# Fitting a nanobody to a DUF4440 protein

A phenylalanine on a target helix sits at the heart of this site, surrounded by side chains from the starting nanobody's framework and its binding loops, the CDRs. The target is a DUF4440 domain-containing protein from Caenorhabditis.

Target sequence: MVSKMMQTCEDPSELKKILAPYFEGFNRTTEIADAEGSMKFMHPQGVIVQKDTTSTFGKEALTDLFKRWYDFTGPYYFNRYDEKYSGGGDYIVVEAKMELEKVGGNEVFLRGDVMHIWKKEQDKWLMFYEQYHVDS

Starting nanobody: QWQLVESGGGLVQAGGSLRLSCTASGFTFIVDLYGWYRQTAGNEREWVAFISKSGRTSYADSVKGRFTISRDNAKNTVYLQMNSLKPEDTAVYYCAAVRSDSRSMLFYWGQGTPVTVSS

Here is the predicted structure of the unmutated complex.
């Protein structure tokens, strides 16, 4: 599925421009530990996968995961770097390195890799799939 | 039945030291992230420190240079070495852990250990 969608790739810089306000909006929700806000950026049939361990599917389970995660971590910055954008039409794939950094300092507490698949629904983009791996 | 049990709290004079321990009882697993938190009456819980499975540490600004988090995976234990204690460090200290297994992410909180720092 993903490779077929990527065969009609658009300009990565244009894909980045499309998603910029969505990443900015989502990042604001992690910076205040707002689980309900974070869920507004997730597709209601979306899935988050911790690579090779667990998956969490759908609106109710994802909302609960964000609540328990933010209760544990508190607010943080979700920093993405070395980003690669691909896709076209109604799908954008983003691959990146990530660091989670506590609000109020430069204290990175987790590092890893992340892949997002964003899906266009009507006039907005929703995160349909996320896979992350935490560095050992 | 995983439980986190804190110990090592107590009364100490300002400028003194305490070492908190938190032992995960039950089956031995690699914990993805341990944390220490503290809470005073009527206030929200405050993050103190994290240590990841790779050993990366991070600290709240209020404790940097004074507190050290460490872990001993063989003992399934996380520690908080607290030096140069101040009256402002008076709180109930909670340890916490998150791990993933094939079915879910699992979150654990200890019951807390009180620390009182007198001037």
């Amino acid at each position: 599925m993903v490779s077929k969608m990527m065969q009609t790739c658009e300009d990565p810089s244009e894909l980045k421009k499309i998603l910029a306000p969505y990443f900015e909006g989502f990042n604001r929700t992690t910076e205040i530990a707002d689980a309900e806000g974070s869920m507004k950026f997730m597709h209601p049939q979306g899935v988050i996968v911790q690579k090779d361990t667990t998956s969490t599917f759908g609106k109710e389970a994802l909302t609960d995961l964000f609540k328990r995660w933010y209760d544990f971590t508190g607010p943080y910055y979700f920093n993405r770097y070395d980003e690669k954008y691909s896709g076209g039409g109604d799908y954008i794939v983003v691959e990146a390195k990530m660091e989670l950094e506590k609000v109020g300092g430069n204290e990175v507490f987790l590092r890893g890799d992340v892949m997002h698949i964003w899906k266009k629904e009507q006039d907005k983009w929703l995160m349909f799939y996320e896979q992350y791996h935490v560095d050992s | 039945q995983w439980q986190l049990v804190e110990s090592g709290g107590g009364l100490v004079q300002a400028g003194g030291s305490l070492r908190l321990s938190c032992t995960a009882s039950g089956f031995t697993f690699i914990v993805d992230l341990y944390g220490w938190y503290r809470q005073t009456a009527g206030n929200e819980r405050e993050w103190v420190a994290f240590i990841s499975k790779s050993g990366r540490t991070s600290y709240a600004d209020s404790v940097k240079g004074r507190f050290t988090i460490s872990r001993d995976n063989a003992k399934n234990t996380v520690y908080l070495q607290m030096n140069s204690l101040k009256p402002e460090d008076t709180a109930v200290y909670y340890c916490a852990a998150v791990r993933s297994d094939s079915r879910s992410m699992l979150f654990y909180w200890g019951q807390g250990t009180p620390v009182t720092v007198s001037s």

All structures and outcomes here are computed, and none has been confirmed by experiment. Numbering runs sequentially along each chain, not by an antibody scheme. Mutations are always in the nanobody, and each mutant is compared with the parent sequence, the best design so far.

## CDR3 and the target helix

In CDR3, Val98 touches the target's Phe72, and Met105 lies against its Leu65 and Trp69. What does V98M+M105Y do? Predicted affinity decreases. Met98 adds contacts with target Trp69 and Leu110, but Tyr105 finds no lasting partner. A rigid ring may fit poorly where methionine could bend, though either mutation could be responsible.

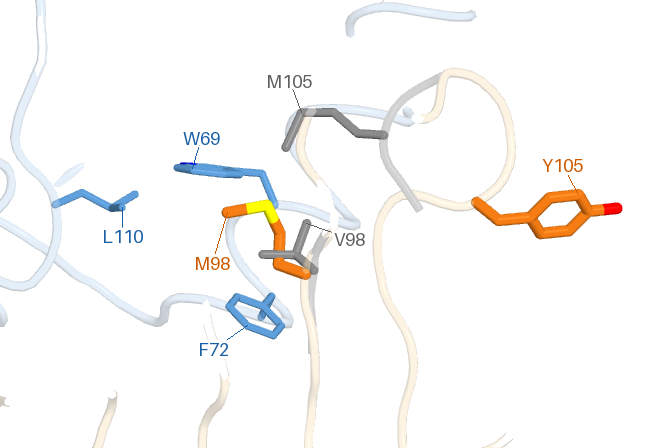
V98M+M105Y near target Trp69, Phe72 and Leu110, with the old binder overlaid on the new pose; old side chains are gray, new ones orange and target residues blue. Each close-up shows one of several predicted models, with close polar atoms joined by dashes; the text follows the consensus of the predictions, so the two can differ.

Nearby Ser104 only grazes the target's Thr54, so what happens when S104G removes its side chain? The mutant is predicted to bind more tightly and becomes the parent sequence. The binder's Gly104 and Asp101 both gain backbone hydrogen bonds to Thr54. Glycine's flexibility probably lets the loop settle against this strand.

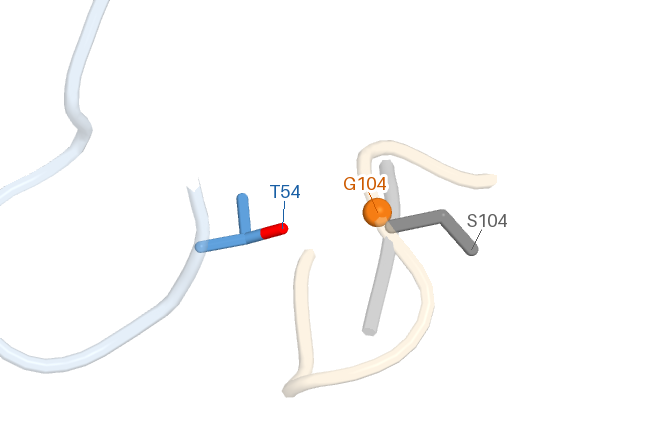
S104G beside target Thr54.

## CDR2, CDR3 and the target strands

CDR2's Lys53 rests on target Ser136, and its Ser58 on target Glu107. How does K53L+S58D fare? Computed binding goes down sharply, and no reliable binding arrangement emerges. Repulsion between Asp58 and Glu107 is plausible, but cannot be separated from the loss of the lysine.

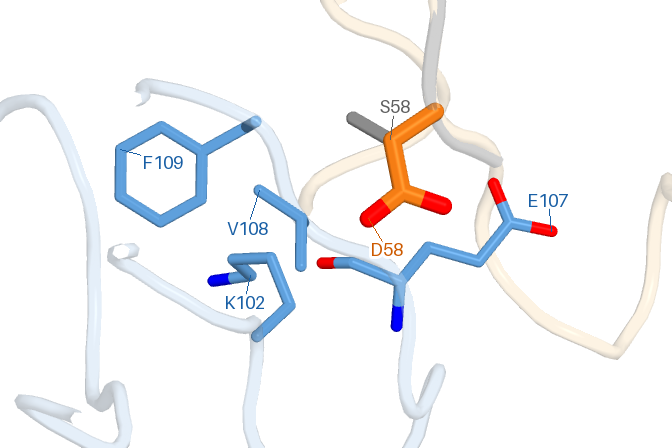
S58D overlaid on the earlier pose, with target Lys102, Glu107, Val108 and Phe109.

Arg56 in CDR2 lies along the target's Val108, Phe109 and Arg111, close to a like charge. What if R56Y puts a neutral ring there? Predicted affinity is far lower, and the nanobody's placement becomes uncertain. The ring's shape may cost more than removing the repulsion gains.

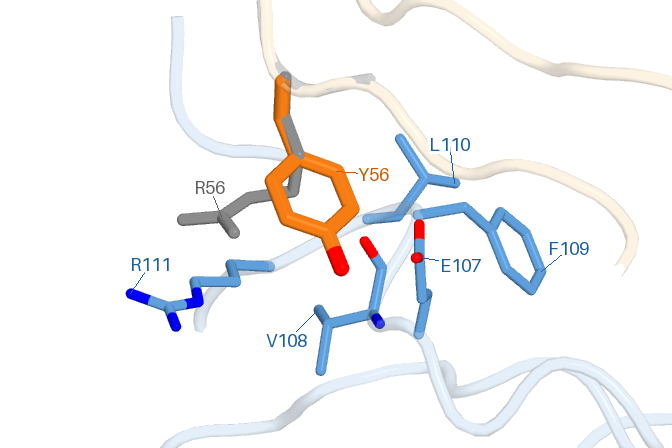
R56Y overlaid on the earlier pose, with target residues Glu107 through Arg111.

What about S58A+M105I, given that Ser58 touches target Glu107, while Met105 touches target Leu65 and Trp69 and makes a backbone hydrogen bond to Arg68? Predicted affinity increases, and both mutations are kept. Ala58 reaches target Phe109 as well as Glu107, while Ile105 gives up Trp69 but retains its other partners. Compact nonpolar side chains seem to suit these spots, although neither mutation is tested alone.

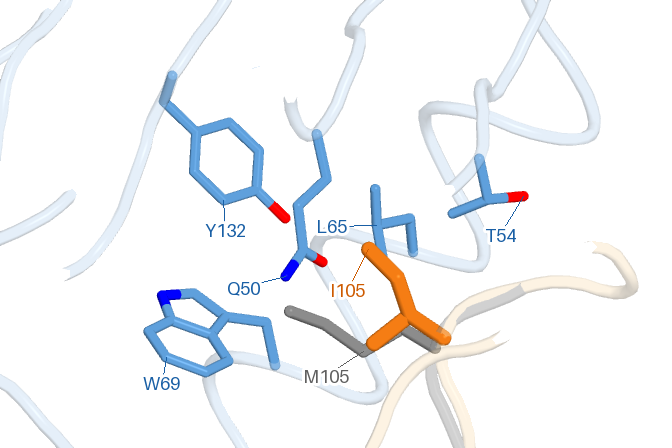
M105I among target Gln50, Thr54, Leu65, Trp69 and Tyr132.

Ser54 in CDR2 meets the target's terminal Ser136, and Arg103 in CDR3 brushes its Thr54. Does S54N+R103S matter? The mutant ranks about the same and is set aside. Both contacts persist, suggesting tolerant positions at the rim.

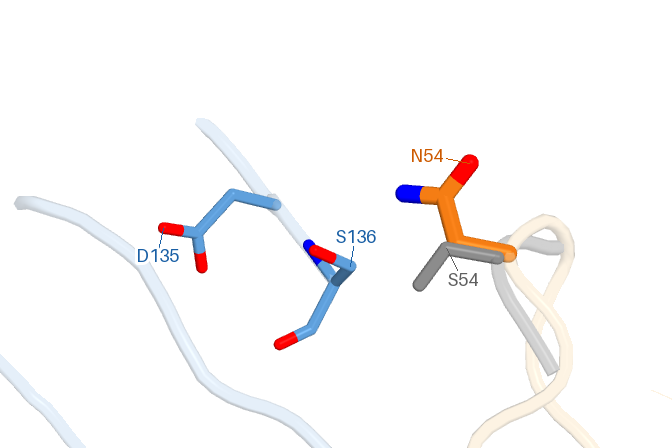
S54N beside target Asp135 and Ser136.

CDR2's Ser52 lightly touches target Phe109 and Leu110, beside the patch that Arg56 covers. What follows from S52L+R56H? The mutant ranks far lower, with no dependable pose. Leucine may crowd a small space, or histidine's ring may fit as poorly as tyrosine's appears to.

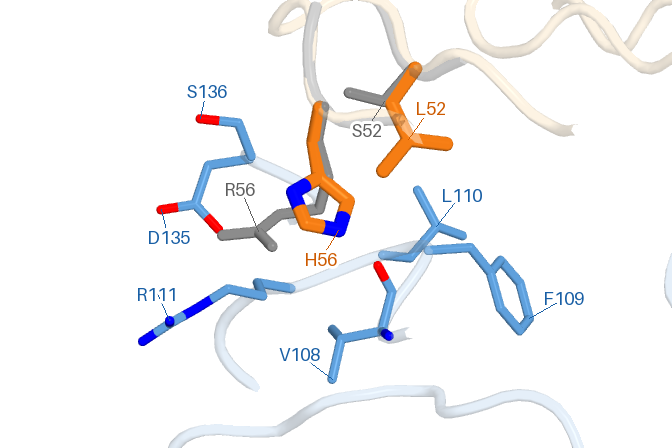
S52L+R56H overlaid on the earlier pose, near target Val108 through Arg111, Asp135 and Ser136.

Phe107 in CDR3 lies against the target helix at Arg68, Trp69 and Phe72. How does changing it along with that same serine, in S52E+F107I, turn out? Predicted affinity decreases steeply, and the complex cannot be modelled with confidence. A charge beside nonpolar residues could be to blame, as could the lost aromatic packing.

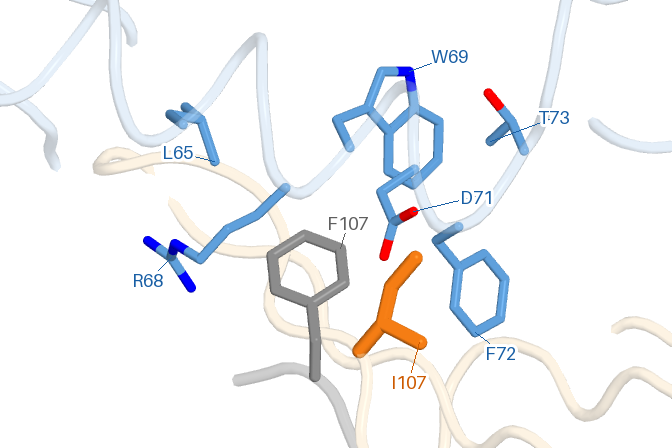
F107I overlaid on the earlier pose, facing target residues including Arg68, Trp69 and Phe72.

## In and around the contact surface

Neither Tyr34 in CDR1 nor Leu106 in CDR3 holds a steady contact with the target. What does Y34W+L106F change? Computed binding goes up, and the pair joins the parent sequence. The new residues also lack steady contacts, but the binder's Ile105 now reaches target Thr54. The larger rings might support the loops from within, though the contacts do not establish a cause.

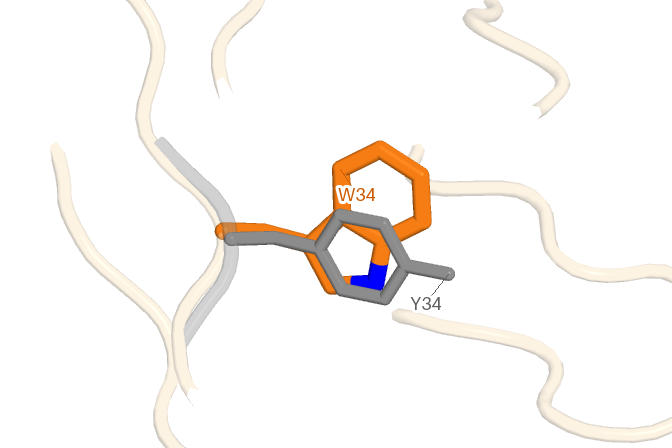
Y34W, with no target residue near enough to draw.

CDR2's Tyr59 makes a backbone hydrogen bond to target Glu107. Does a positive charge, through Y59K, make a difference? Predicted affinity is essentially unchanged, so tyrosine stays. The bond survives, as expected of one that needs no particular side chain.

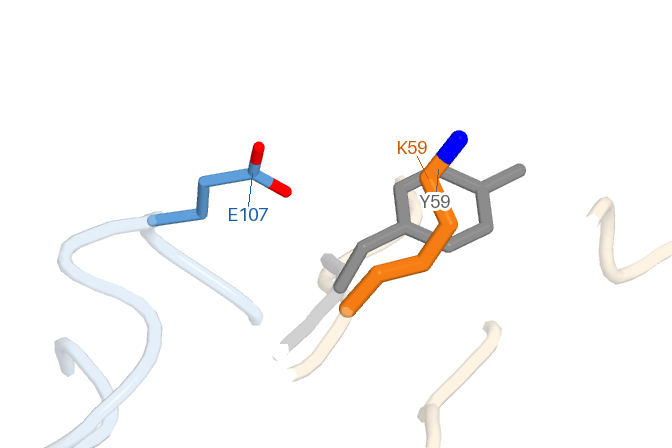
Y59K beside target Glu107.

Back at Arg56, still against target Val108, Phe109 and Arg111, what does R56V do? Computed binding holds level, and arginine is retained. Valine covers the same residues without the like charge. This suggests that the position depends more on aliphatic packing than on charge.

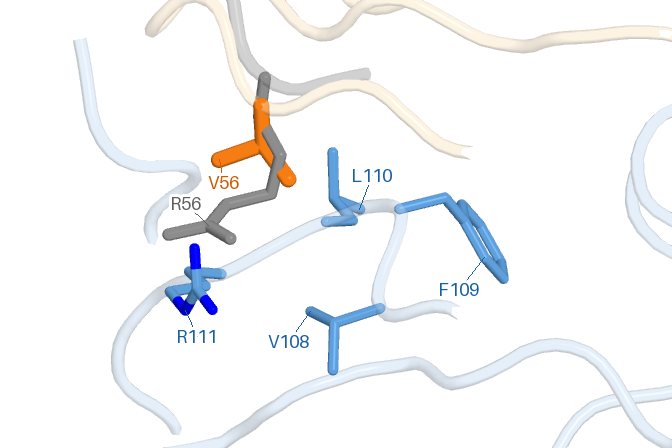
R56V with target Val108, Phe109, Leu110 and Arg111.

Its neighbor Thr57 skims target Glu107 and Val108. How does the longer side chain of T57M perform? The ranking hardly moves, and the mutation is dropped. Met57 makes equally faint contact, so its extra length probably goes unused.

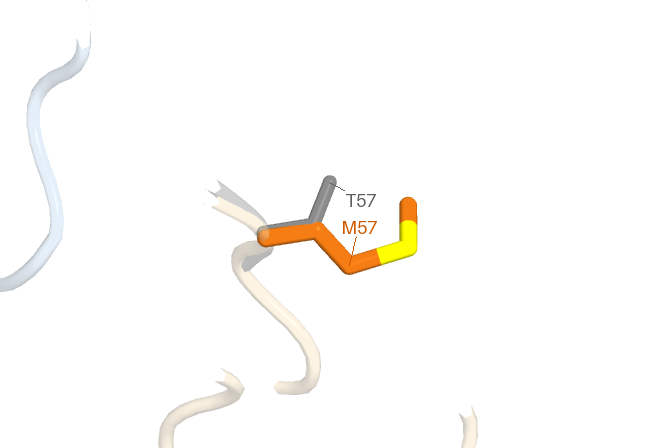
T57M, with no target residue within drawing range.

In CDR3, Arg99 has no consistent target partner, and Ser102 just reaches target Thr53 and Thr54. What comes of R99V+S102R? Predicted affinity stays about the same, leaving the parent sequence in place. Val99 remains unengaged, while Arg102 gains a backbone hydrogen bond to Thr54 that brings no evident net benefit.

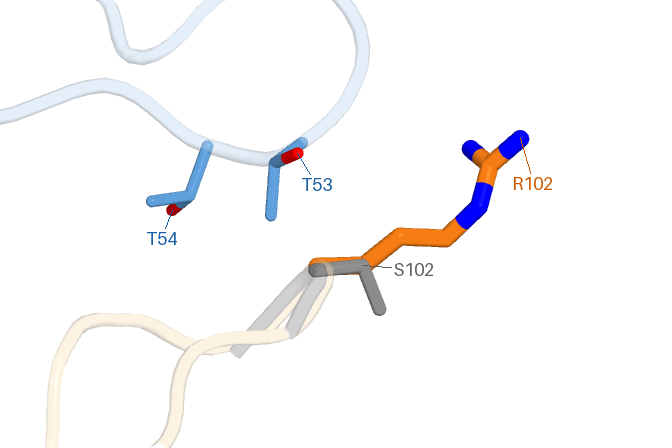
S102R beside target Thr53 and Thr54.

## The core around target Phe72 and Phe109

CDR1's Leu33 spans target Phe72, Phe109 and Leu110, and Val98 also presses on Phe72. What happens when L33F+V98I enlarges both? The mutant is predicted to bind more weakly. Ile98 adds target Trp69, but Phe33 keeps only Phe72, and the binder's Arg56 loses target Val108 and Phe109. The added bulk may tilt the nanobody away from that strand.

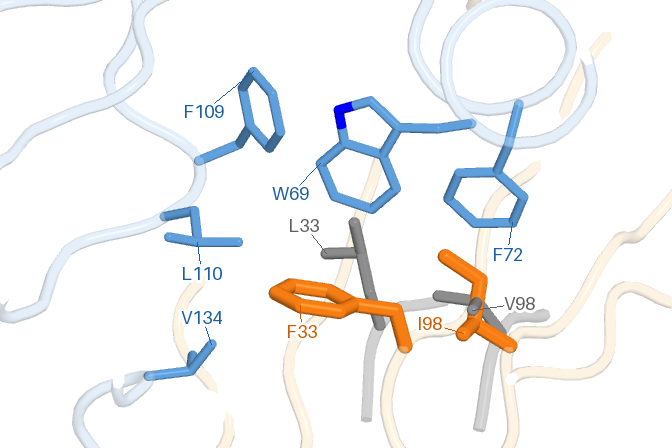
L33F+V98I among target Trp69, Phe72, Phe109, Leu110 and Val134.

Phe50 in CDR2 nestles among target Phe72, Thr73, Lys102 and Phe109, sharing the last with Arg56. Where does F50W+R56T land? Its predicted affinity is much lower. Trp50 keeps the same partners, but Thr56 loses steady contact with the target. Since similarly sized valine is tolerated at 56, either threonine's polarity or displacement by the larger tryptophan may be the cause.

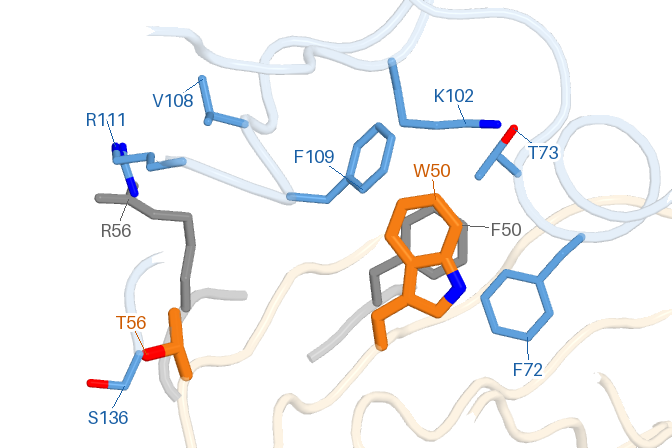
F50W+R56T with target residues including Phe72, Lys102, Phe109 and Arg111.

And if F50R alone replaces that ring between target Phe72 and Phe109? Computed binding goes down a long way, leaving no trustworthy pose. Arginine would probably bury a charge in a largely nonpolar pocket, next to the target's positive Lys102.

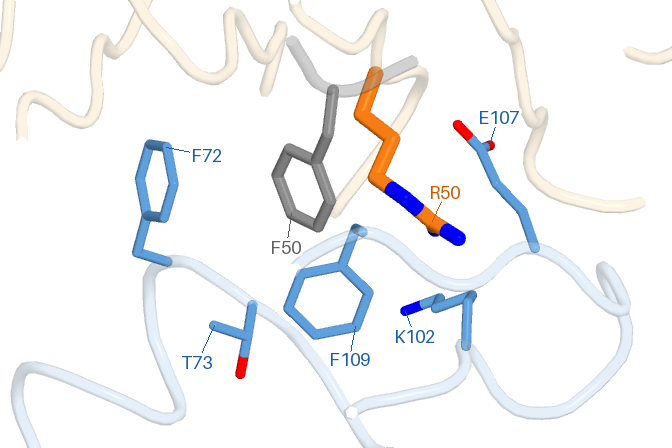
F50R overlaid on the earlier pose, with target Phe72, Thr73, Lys102, Glu107 and Phe109.

With Leu33 bridging both target phenylalanines and Ser102 at the edge of target Thr53 and Thr54, what does L33I+S102R bring? It ranks level with the parent sequence and is not adopted. Ile33 trades target Phe109 for Trp69, perhaps an even exchange, while Arg102 makes only glancing contact.

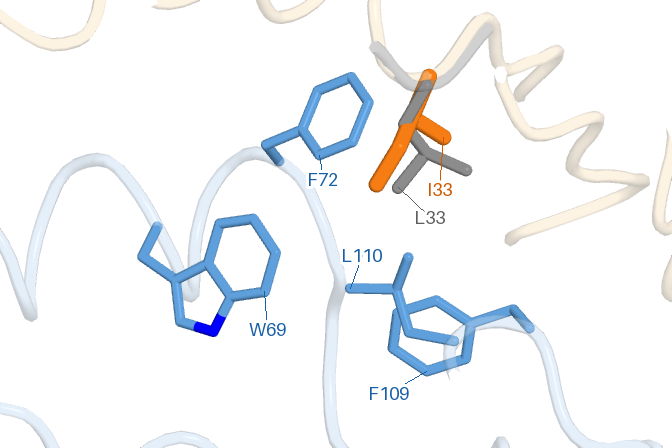
L33I among target Trp69, Phe72, Phe109 and Leu110.

## The whole interface

The best design carries Y34W+S58A+S104G+M105I+L106F. It ranks far higher than the starting nanobody, and its interface is predicted with confidence.

Final sequence: QWQLVESGGGLVQAGGSLRLSCTASGFTFIVDLWGWYRQTAGNEREWVAFISKSGRTAYADSVKGRFTISRDNAKNTVYLQMNSLKPEDTAVYYCAAVRSDSRGIFFYWGQGTPVTVSS

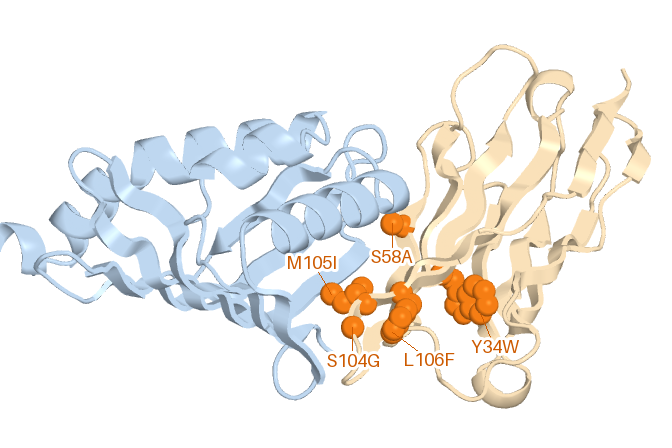
The final complex, with the target pale blue, the binder pale orange and side chains that differ from the start as orange spheres.

The predictions favor a nonpolar cradle for target Phe72, built from the binder's Leu33, Phe50, Ala96, Val98, Phe107 and Trp109, with Leu33 and Phe50 also reaching target Phe109. Position 33 accepts leucine or isoleucine, and position 56 arginine or valine. Polar anchors surround this core: binder Tyr37 bonds to the backbone of target Phe72, Ser100 to target Gln50, and Tyr59 and Lys64 to target Glu107.

They also favor glycine at binder position 104, alanine at 58 paired with isoleucine at 105, and tryptophan at 34 paired with phenylalanine at 106. They argue directly against arginine at 50 and tyrosine at 56. On the weaker evidence of paired mutations, they discourage extra bulk at 33, 50, 52 and 98, an acid at 58, tyrosine at 105, and losing the ring at 107.